Student: The target is a KH domain-containing protein from an unclassified Bdellovibrio.

Target sequence: MEEVSKPLVIRKRVASVEKTTAATVTPVACNKDEVIETVRKQLESFLHLLVDHPTEVKISVEQGERTTIFKIDCTQRNLGKVLGCKGKMITSLRNMALAVTARHGFRSIIEVPYYANANAVAESECKELKTAF

Starting minibinder: GARFRYKNKKGKFKYADLYEDEDGYWSLEVYKDYDDDEPELEIQFSKKTLKELGIKVPNEDDEYYEYYKSSADVVYKILGLDPEKTPLYLVYPN

Predicted structure:
Amino acid sequence: MEEVSKPLVIRKRVASVEKTTAATVTPVACNKDEVIETVRKQLESFLHLLVDHPTEVKISVEQGERTTIFKIDCTQRNLGKVLGCKGKMITSLRNMALAVTARHGFRSIIEVPYYANANAVAESECKELKTAF
Amino acid sequence: GARFRYKNKKGKFKYADLYEDEDGYWSLEVYKDYDDDEPELEIQFSKKTLKELGIKVPNEDDEYYEYYKSSADVVYKILGLDPEKTPLYLVYPN
């Protein structure tokens, strides 16, 4: 039968969107760096209120070609609070950051470290919420 | 799908994007930058390959940790990365 001939051929997408590969034009370019730093600070401040060891949680920024990356640098013992029960906290943070940056004309994502035993920490967060009520 | 950021053996950050296509094949795509249109590496494989490697097939209906753990295990094994030496950074697909 036919060989799988297509996966290794790297060809440019022919969609008209490729014509916009220049560094993205943003309607508020002069404010982008200020928005980024504000979001970084707000996310960091929120996390410091949420986690047990705030001094071990920091957020830095990396600029991709079209996407801003908020990099959460946090120790494993704080990761449970950052992720939240079933990942709901980090999902909420990602949605909030994206809503703000999209409003200002650019896309953002949030990076979180992966640790092999993060599930045990996340499960603990779920039990903690149940007992608090 | 799941996407991870990692530092390769040359010390360069890369993005590993893992997903199952409509045909039931799995693809692992490696990008230099998050926004790149084309991967620098694309590896396609089947569920059989994952089972032969002893890796649980990722399933988005699993609990959050189980899905990301199985996805991370695929990335480590397929790319030949050492979990003790190469941390992965979970990046939410957008």
């Amino acid at each position: 039968m036919e060989e799988v001939s297509k996966p290794l051929v790297i060809r440019k997408r022919v969609a008209s969107v490729e014509k916009t590969t220049a560094a993205t034009v943003t309607p508020v370019a002069c404010n982008k760096d200020e928005v980024i730093e504000t979001v970084r600070k707000q996310l960091e401040s929120f996390l410091h209120l949420l986690v047990d060891h705030p001094t071990e949680v920091k957020i830095s920024v990396e600029q991709g070609e079209r996407t801003t990356i908020f990099k959460i640098d946090c120790t494993q013992r704080n990761l449970g609070k950052v992720l939240g029960c079933k990942g709901k906290m980090i999902t909420s943070l990602r949605n909030m950051a994206l809503a703000v940056t999209a409003r200002h004309g650019f896309r953002s994502i949030i990076e979180v470290p992966y640790y092999a035993n993060a599930n045990a920490v996340a499960e603990s967060e779920c039990k903690e919420l149940k007992t608090a009520f | 799908g799941a996407r991870f950021r990692y530092k390769n053996k040359k010390g360069k950050f890369k993005y590993a994007d893992l997903y199952e296509d409509e045909d039931g094949y799995w693809s692992l795509e490696v990008y230099k930058d998050y926004d790149d249109d084309e991967p620098e590496l694309e590896i396609q494989f089947s569920k059989k390959t994952l089972k032969e490697l002893g890796i649980k097939v990722p399933n988005e209906d699993d609990e959050y940790y189980e899905y990301y753990k199985s996805s991370a295990d695929v990335v480590y094994k397929i790319l030949g990365l050492d979990p003790e030496k190469t941390p992965l950074y979970l990046v939410y697909p957008n």

Tutor: All structures and binding outcomes here come from computer predictions, not from measurements.

Student: The first trial is Y89S. This binder strand tyrosine rests against the target's E111, V112 and P113. Is the variant worth pursuing for binding?

Tutor: No, it is predicted to bind worse than the starting design, which remains the current lead. No reliable complex emerges. Serine is probably too small to cover the surface the ring covers.

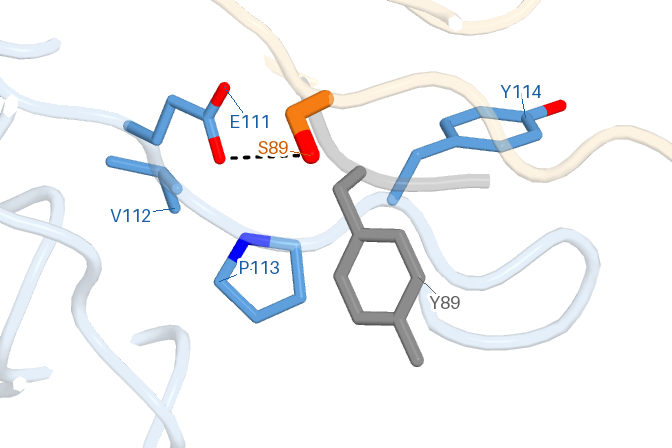
Y89S beside target E111, V112, P113 and Y114, with the old side chain gray, the new one orange and target residues blue. Here and below, any dashes link polar atoms that lie close in one sampled model; only those that persist from model to model count as bonds in the text.

Student: Next is Y65E, in the binder's second helix, where tyrosine contacts target A118 and N119. I claim the variant and the current lead bind about equally. True or false?

Tutor: False; predicted binding is worse, and the binder's placement is uncertain. Trading a broad ring for a charge may sacrifice useful packing.

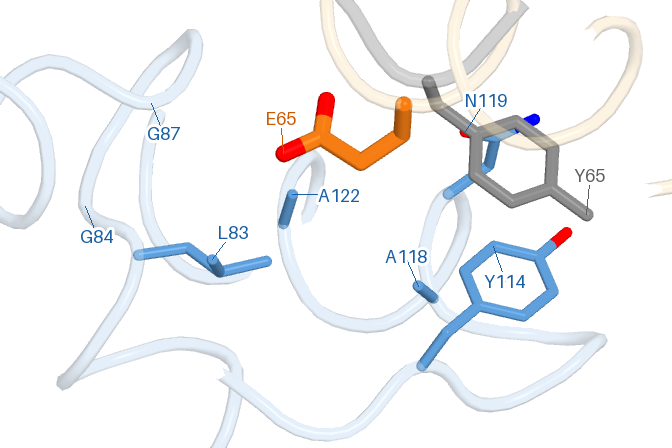
Y65E near target L83, Y114, A118 and N119.

Student: Binder loop residue E63 just grazes target K86. If you tried E63N, what would you anticipate?

Tutor: A predicted decline, with no dependable binding arrangement. The negative charge may help near that lysine, but so faint a contact explains little.

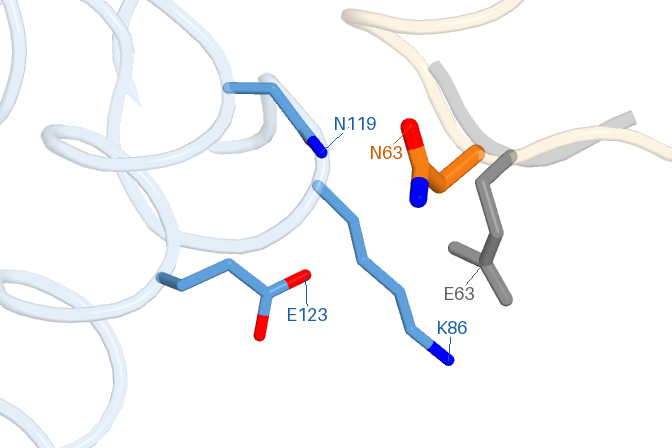
E63N near target K86, N119 and E123.

Student: Y34, in a binder loop, leans on target T67 and I109. Is Y34K likely to gain or lose affinity?

Tutor: Likely to lose it, with the modelled docking left in doubt. A flexible, charged lysine is presumably a poor substitute for a ring against isoleucine.

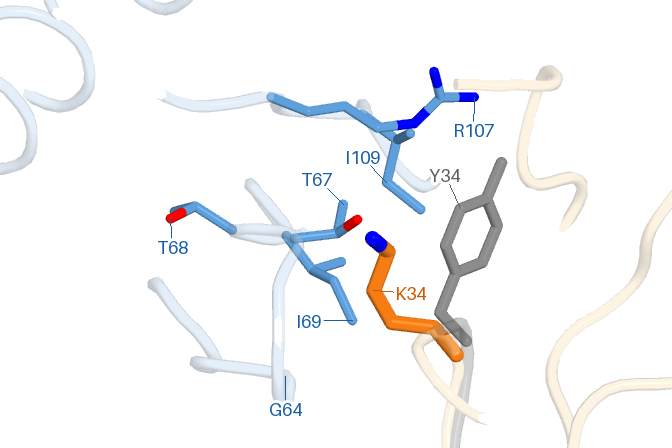
Y34K, overlaid on the earlier design's pose, near target T67, I69, R107 and I109.

Student: The binder's last residue, N94, also touches target I109. Does N94W leave binding unchanged?

Tutor: No, predicted binding goes down, and no convincing complex forms. Tryptophan offers more nonpolar surface, but it may be too bulky here.

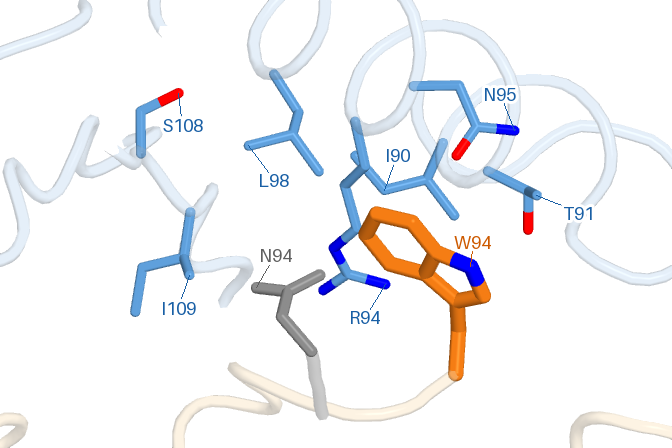
N94W, overlaid on the earlier design's pose, near target I90, R94 and I109.

Student: Back to binder Y65, against target A118 and N119. Does Y65F make a weaker binder?

Tutor: Yes, weaker in the prediction, and without a trustworthy placement. Phenylalanine keeps the ring and drops only the hydroxyl. Together with Y65E, this suggests the site wants both the ring and its polar tip.

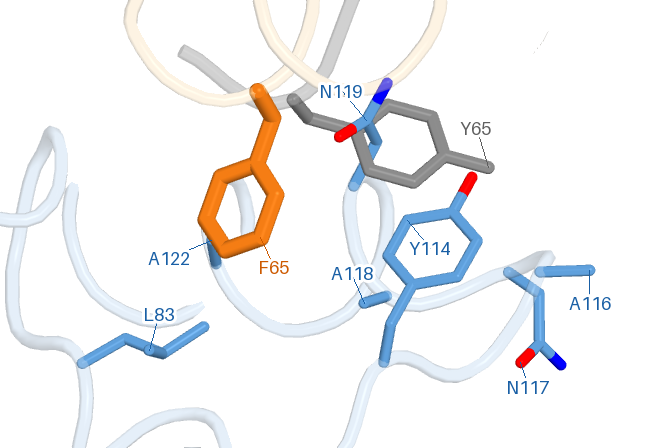
Y65F near target L83, Y114, A118 and N119.

Student: K69, on the same binder helix, brushes target Y114. Is K69Y worth pursuing?

Tutor: No, it is expected to bind worse. Aromatic rings can stack, but the prediction settles on no clear complex. Crowding is possible, though the contacts don't establish it.

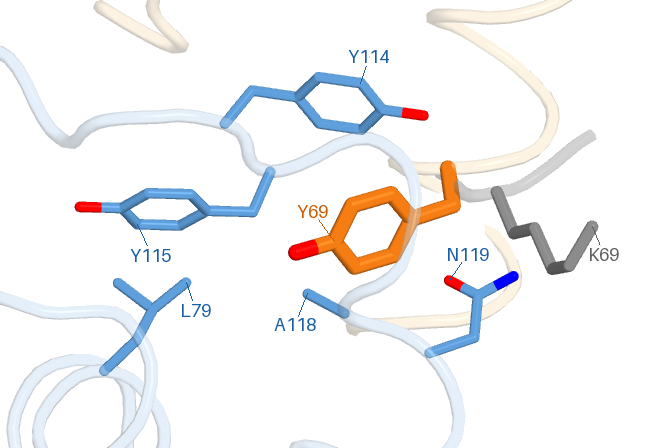
K69Y near target L79, Y114 and Y115.

Student: Y64, also on that helix, lies over target K86 and G87. True or false: Y64T binds about as well as the current lead?

Tutor: False; it is predicted to bind worse, with an uncertain fit. Glycine leaves the backbone exposed for a flat ring to cover, which short, branched threonine probably cannot do.

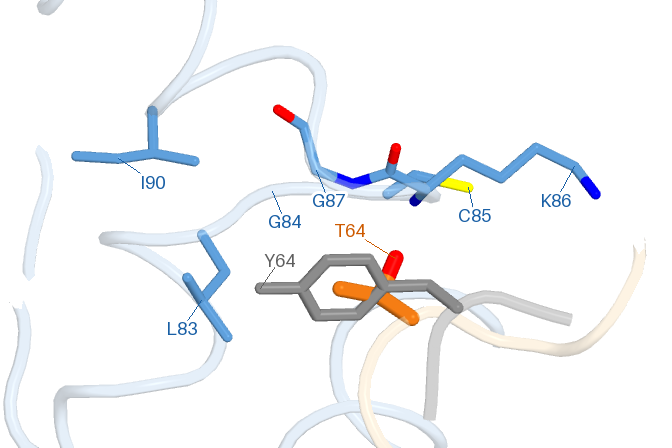
Y64T near target L83, K86, G87 and I90.

Student: L90, in the binder's fifth strand, hydrogen-bonds through its backbone to target V112 and R94. What would you anticipate from L90M?

Tutor: A large predicted improvement, making this the current lead. M90 keeps those bonds and now nestles against target L83, V112 and Y114. Its longer, unbranched side chain probably reaches a hydrophobic patch that leucine misses.

Elsewhere, binder R5 meets target I69. Binder D35 stops packing against target R66 and forms a salt bridge with R107, while binder D36 forms one with R66.

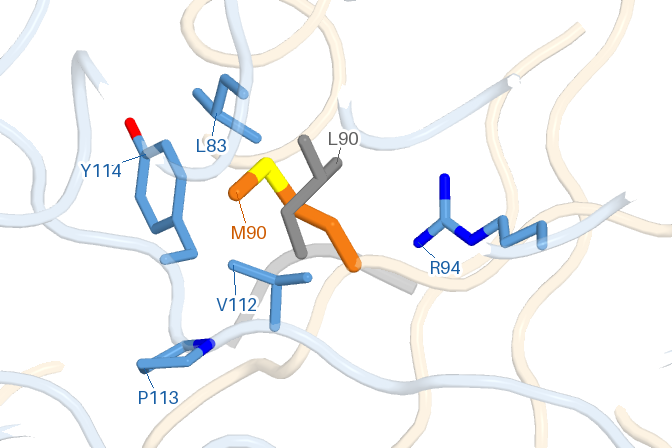
L90M among target L83, R94, V112, P113 and Y114.

Student: Binder L88, in the loop before that strand, touches target Y114 and shares a backbone hydrogen bond with it. Would L88I, added to L90M, gain or lose affinity?

Tutor: It is expected to lose affinity. Both interactions survive, so the contacts don't explain why. Branching closer to the backbone might suit this loop less well.

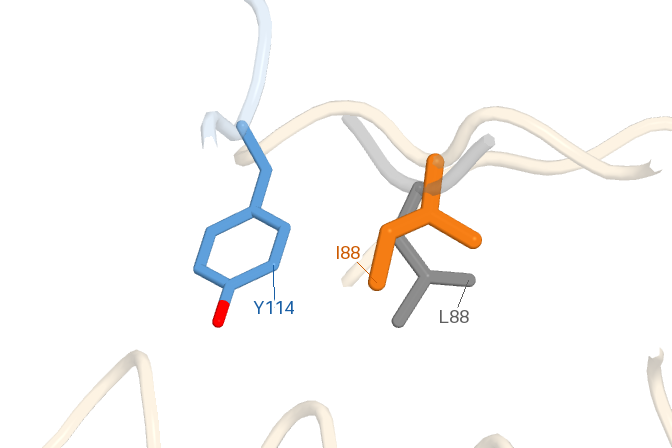
L88I beside target Y114.

Student: Y68, in the binder's second helix, makes only glancing contact with target Y114. Does Y68E leave binding unchanged?

Tutor: No, predicted binding goes up, and L90M+Y68E becomes the current lead. E68 still hardly reaches Y114, but binder Y92 gains packing with target I90 and V112, plus backbone pairing with I110. Binder M90 loses its hydrogen bond to target R94, and binder V91 its contact with target E111. The benefit looks indirect, perhaps from the strand settling differently.

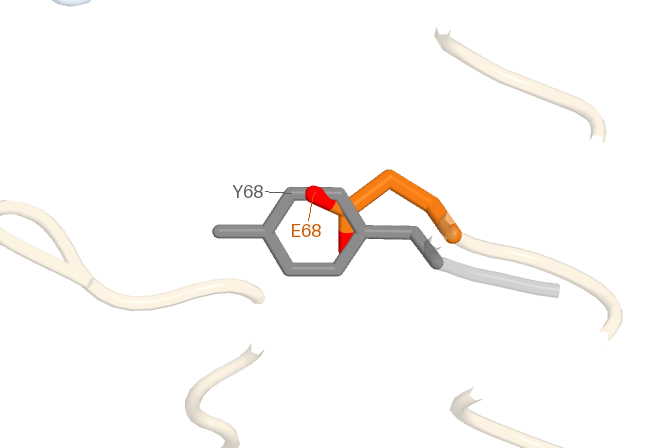
Y68E, with no target residue close enough to be drawn.

Student: In this design, binder E63 lightly touches target E123. Does E63Q weaken binding?

Tutor: Yes, it is predicted to. Q63 has no lasting target contact. Removing a charge near another glutamate might seem helpful, yet both amides tried here do worse. The charge may matter in a way the contacts don't reveal.

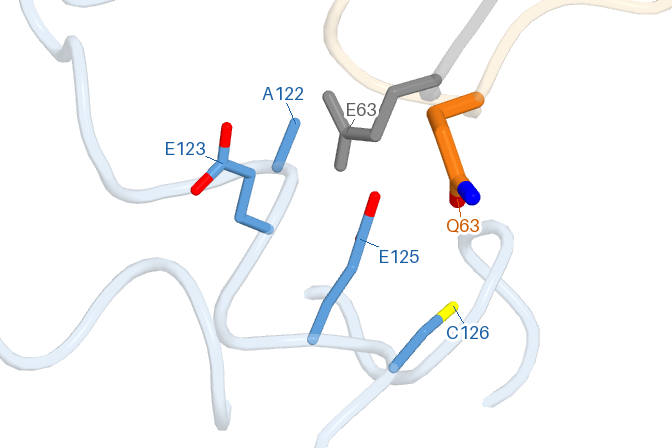
E63Q near target A122, E123, E125 and C126.

Student: Binder Y64 still covers target K86 and G87. Is Y64I worth pursuing?

Tutor: No, modelled binding is worse. I64 keeps both contacts and adds target L83, while binder D35 loses its packing against target R107. As with threonine, a branched side chain seems a poor replacement for the flat ring, even when it touches more residues.

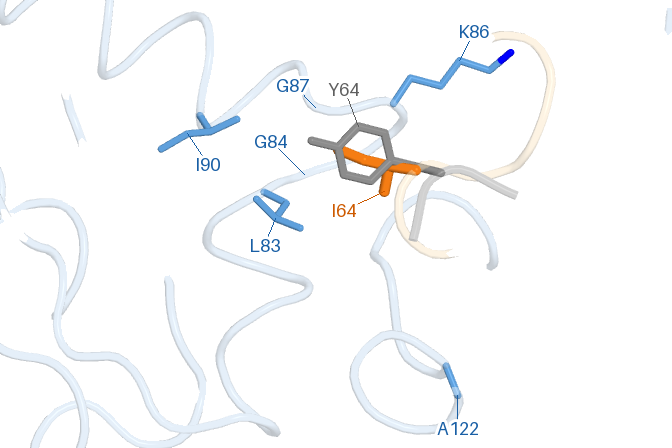
Y64I near target L83, K86, G87 and I90.

Student: E42, in the binder's fourth strand, holds target R11 through backbone pairing and a salt bridge. I claim E42D binds about as well as the current lead. True or false?

Tutor: True, about equally in the prediction, so the current lead stays. The shorter D42 keeps no consistent target contact, which suggests that this link to R11 contributes little.

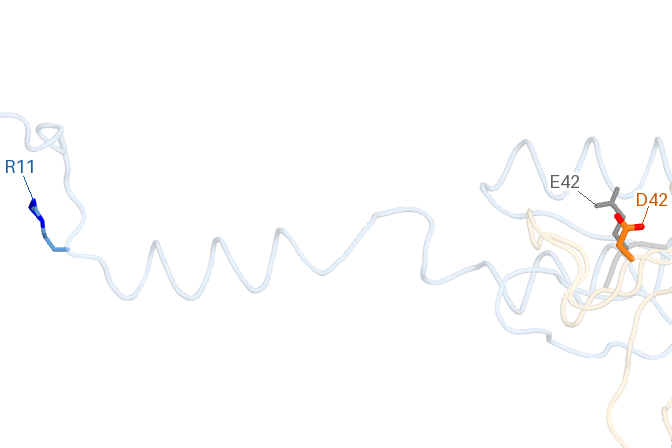
E42D beside target R11.

Student: V91, in the binder's fifth strand, sits against target I109. What would you anticipate from V91D?

Tutor: A steep predicted decline. D91 still touches I109, but the binder shifts. Its R5 loses the salt bridge to target E62, its Y15 leaves I109, and its D35 loses packing with target R107. New contacts, from binder R5 to target K71 and E111 and from binder Y34 to target I69, don't compensate. Pressing a charge against isoleucine is probably costly, and aspartate also suits strands poorly.

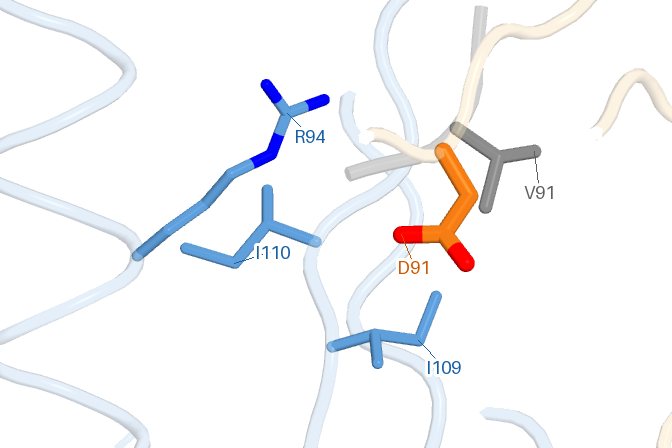
V91D near target R94, I109 and I110.

Student: A72, in the binder's second helix, touches target Y114. Is A72L likely to gain or lose affinity?

Tutor: Likely to lose a great deal, and no credible complex is predicted. Alanine's methyl group probably fills the available space, leaving leucine to collide with the ring.

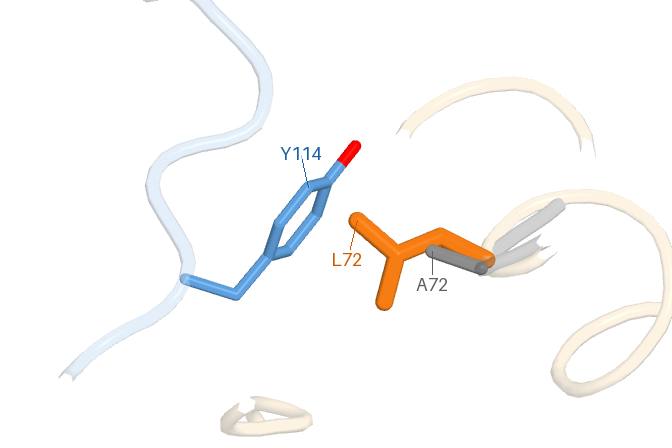
A72L, overlaid on the earlier design's pose, beside target Y114.

Student: Y25, in the binder's third strand, skims target P7. Does Y25R leave binding unchanged?

Tutor: Yes, essentially unchanged in the prediction, and the mutation isn't kept. R25 makes no persistent target contact. This position seems peripheral enough to tolerate very different chemistry.

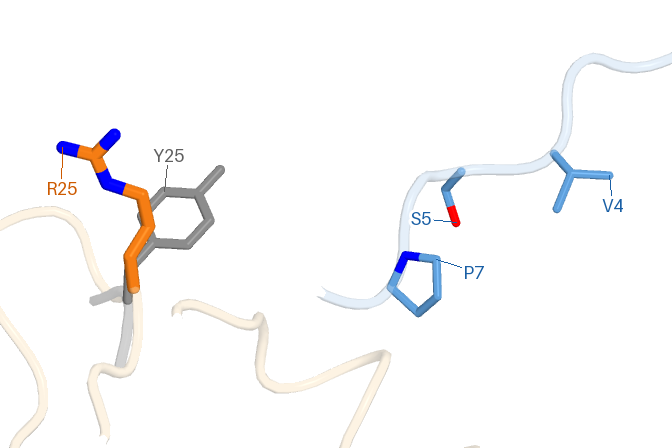
Y25R near target V4, S5 and P7.

Student: P93, in the binder's tail, rests on target R94. Does P93E make a weaker binder?

Tutor: Yes, it is computed to be weaker. E93 forms a backbone hydrogen bond to target R94, touches I109 and makes a salt bridge with R107. However, binder D35 loses its hold on R107, and binder Y15 leaves I109. Binder Y34 gains target I69, and D35 bonds to the target backbone at E65 and R66. The new salt bridge may merely replace the old one, while proline's rigidity is lost.

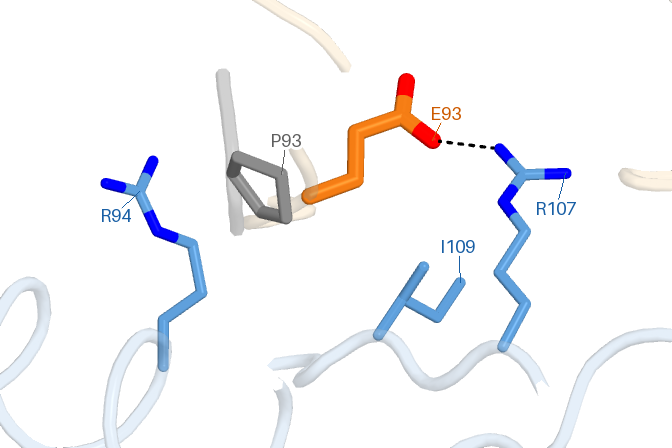
P93E near target R94, R107 and I109.

Student: Which design is best overall?

Tutor: L90M+Y68E, which is predicted to bind far better than the starting design and has a confidently modelled interface.

Final sequence: GARFRYKNKKGKFKYADLYEDEDGYWSLEVYKDYDDDEPELEIQFSKKTLKELGIKVPNEDDEYYEYEKSSADVVYKILGLDPEKTPLYMVYPN

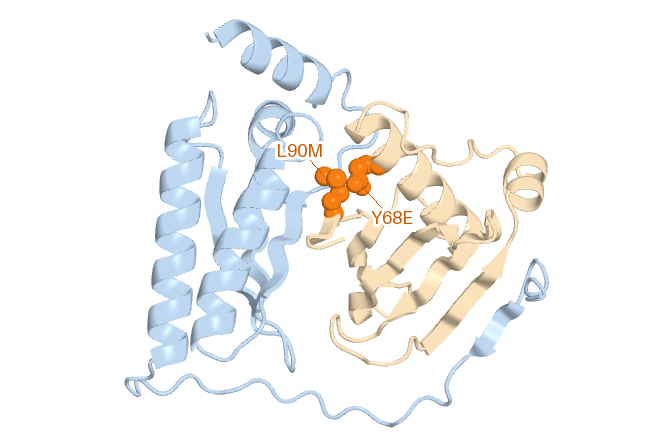
The final complex, with the target pale blue, the binder pale orange and the side chains of L90M and Y68E as orange spheres.

Student: So what does this target want from a binder?

Tutor: The predictions favor a binder strand running along target I109 to Y114, held by backbone hydrogen bonds and nonpolar packing. In the binder, that means leucine at 88, tyrosine at 89, methionine at 90 reaching toward target L83, and valine at 91 against target I109. Binder Y92 and P93 extend the contact to target I90 and R94.

On the binder's helix, they favor tyrosines at 64 and 65, a small residue at 72 facing target Y114, lysine at 69, and glutamate at 68 and just before the helix at 63. Binder Y34 adds packing on target I109. Salt bridges link binder R5 to target E62 and E111, binder D35 to target R107, and binder D36 to target R66, though none of those binder residues is mutated here. Binder positions 25 and 42 look more forgiving.

The predictions argue against placing charges on target I109, adding bulk at binder 69, 72 or 94, and replacing the tyrosines at 34, 64, 65 and 89. A new contact is also no guarantee of better predicted binding, especially when it displaces an existing one.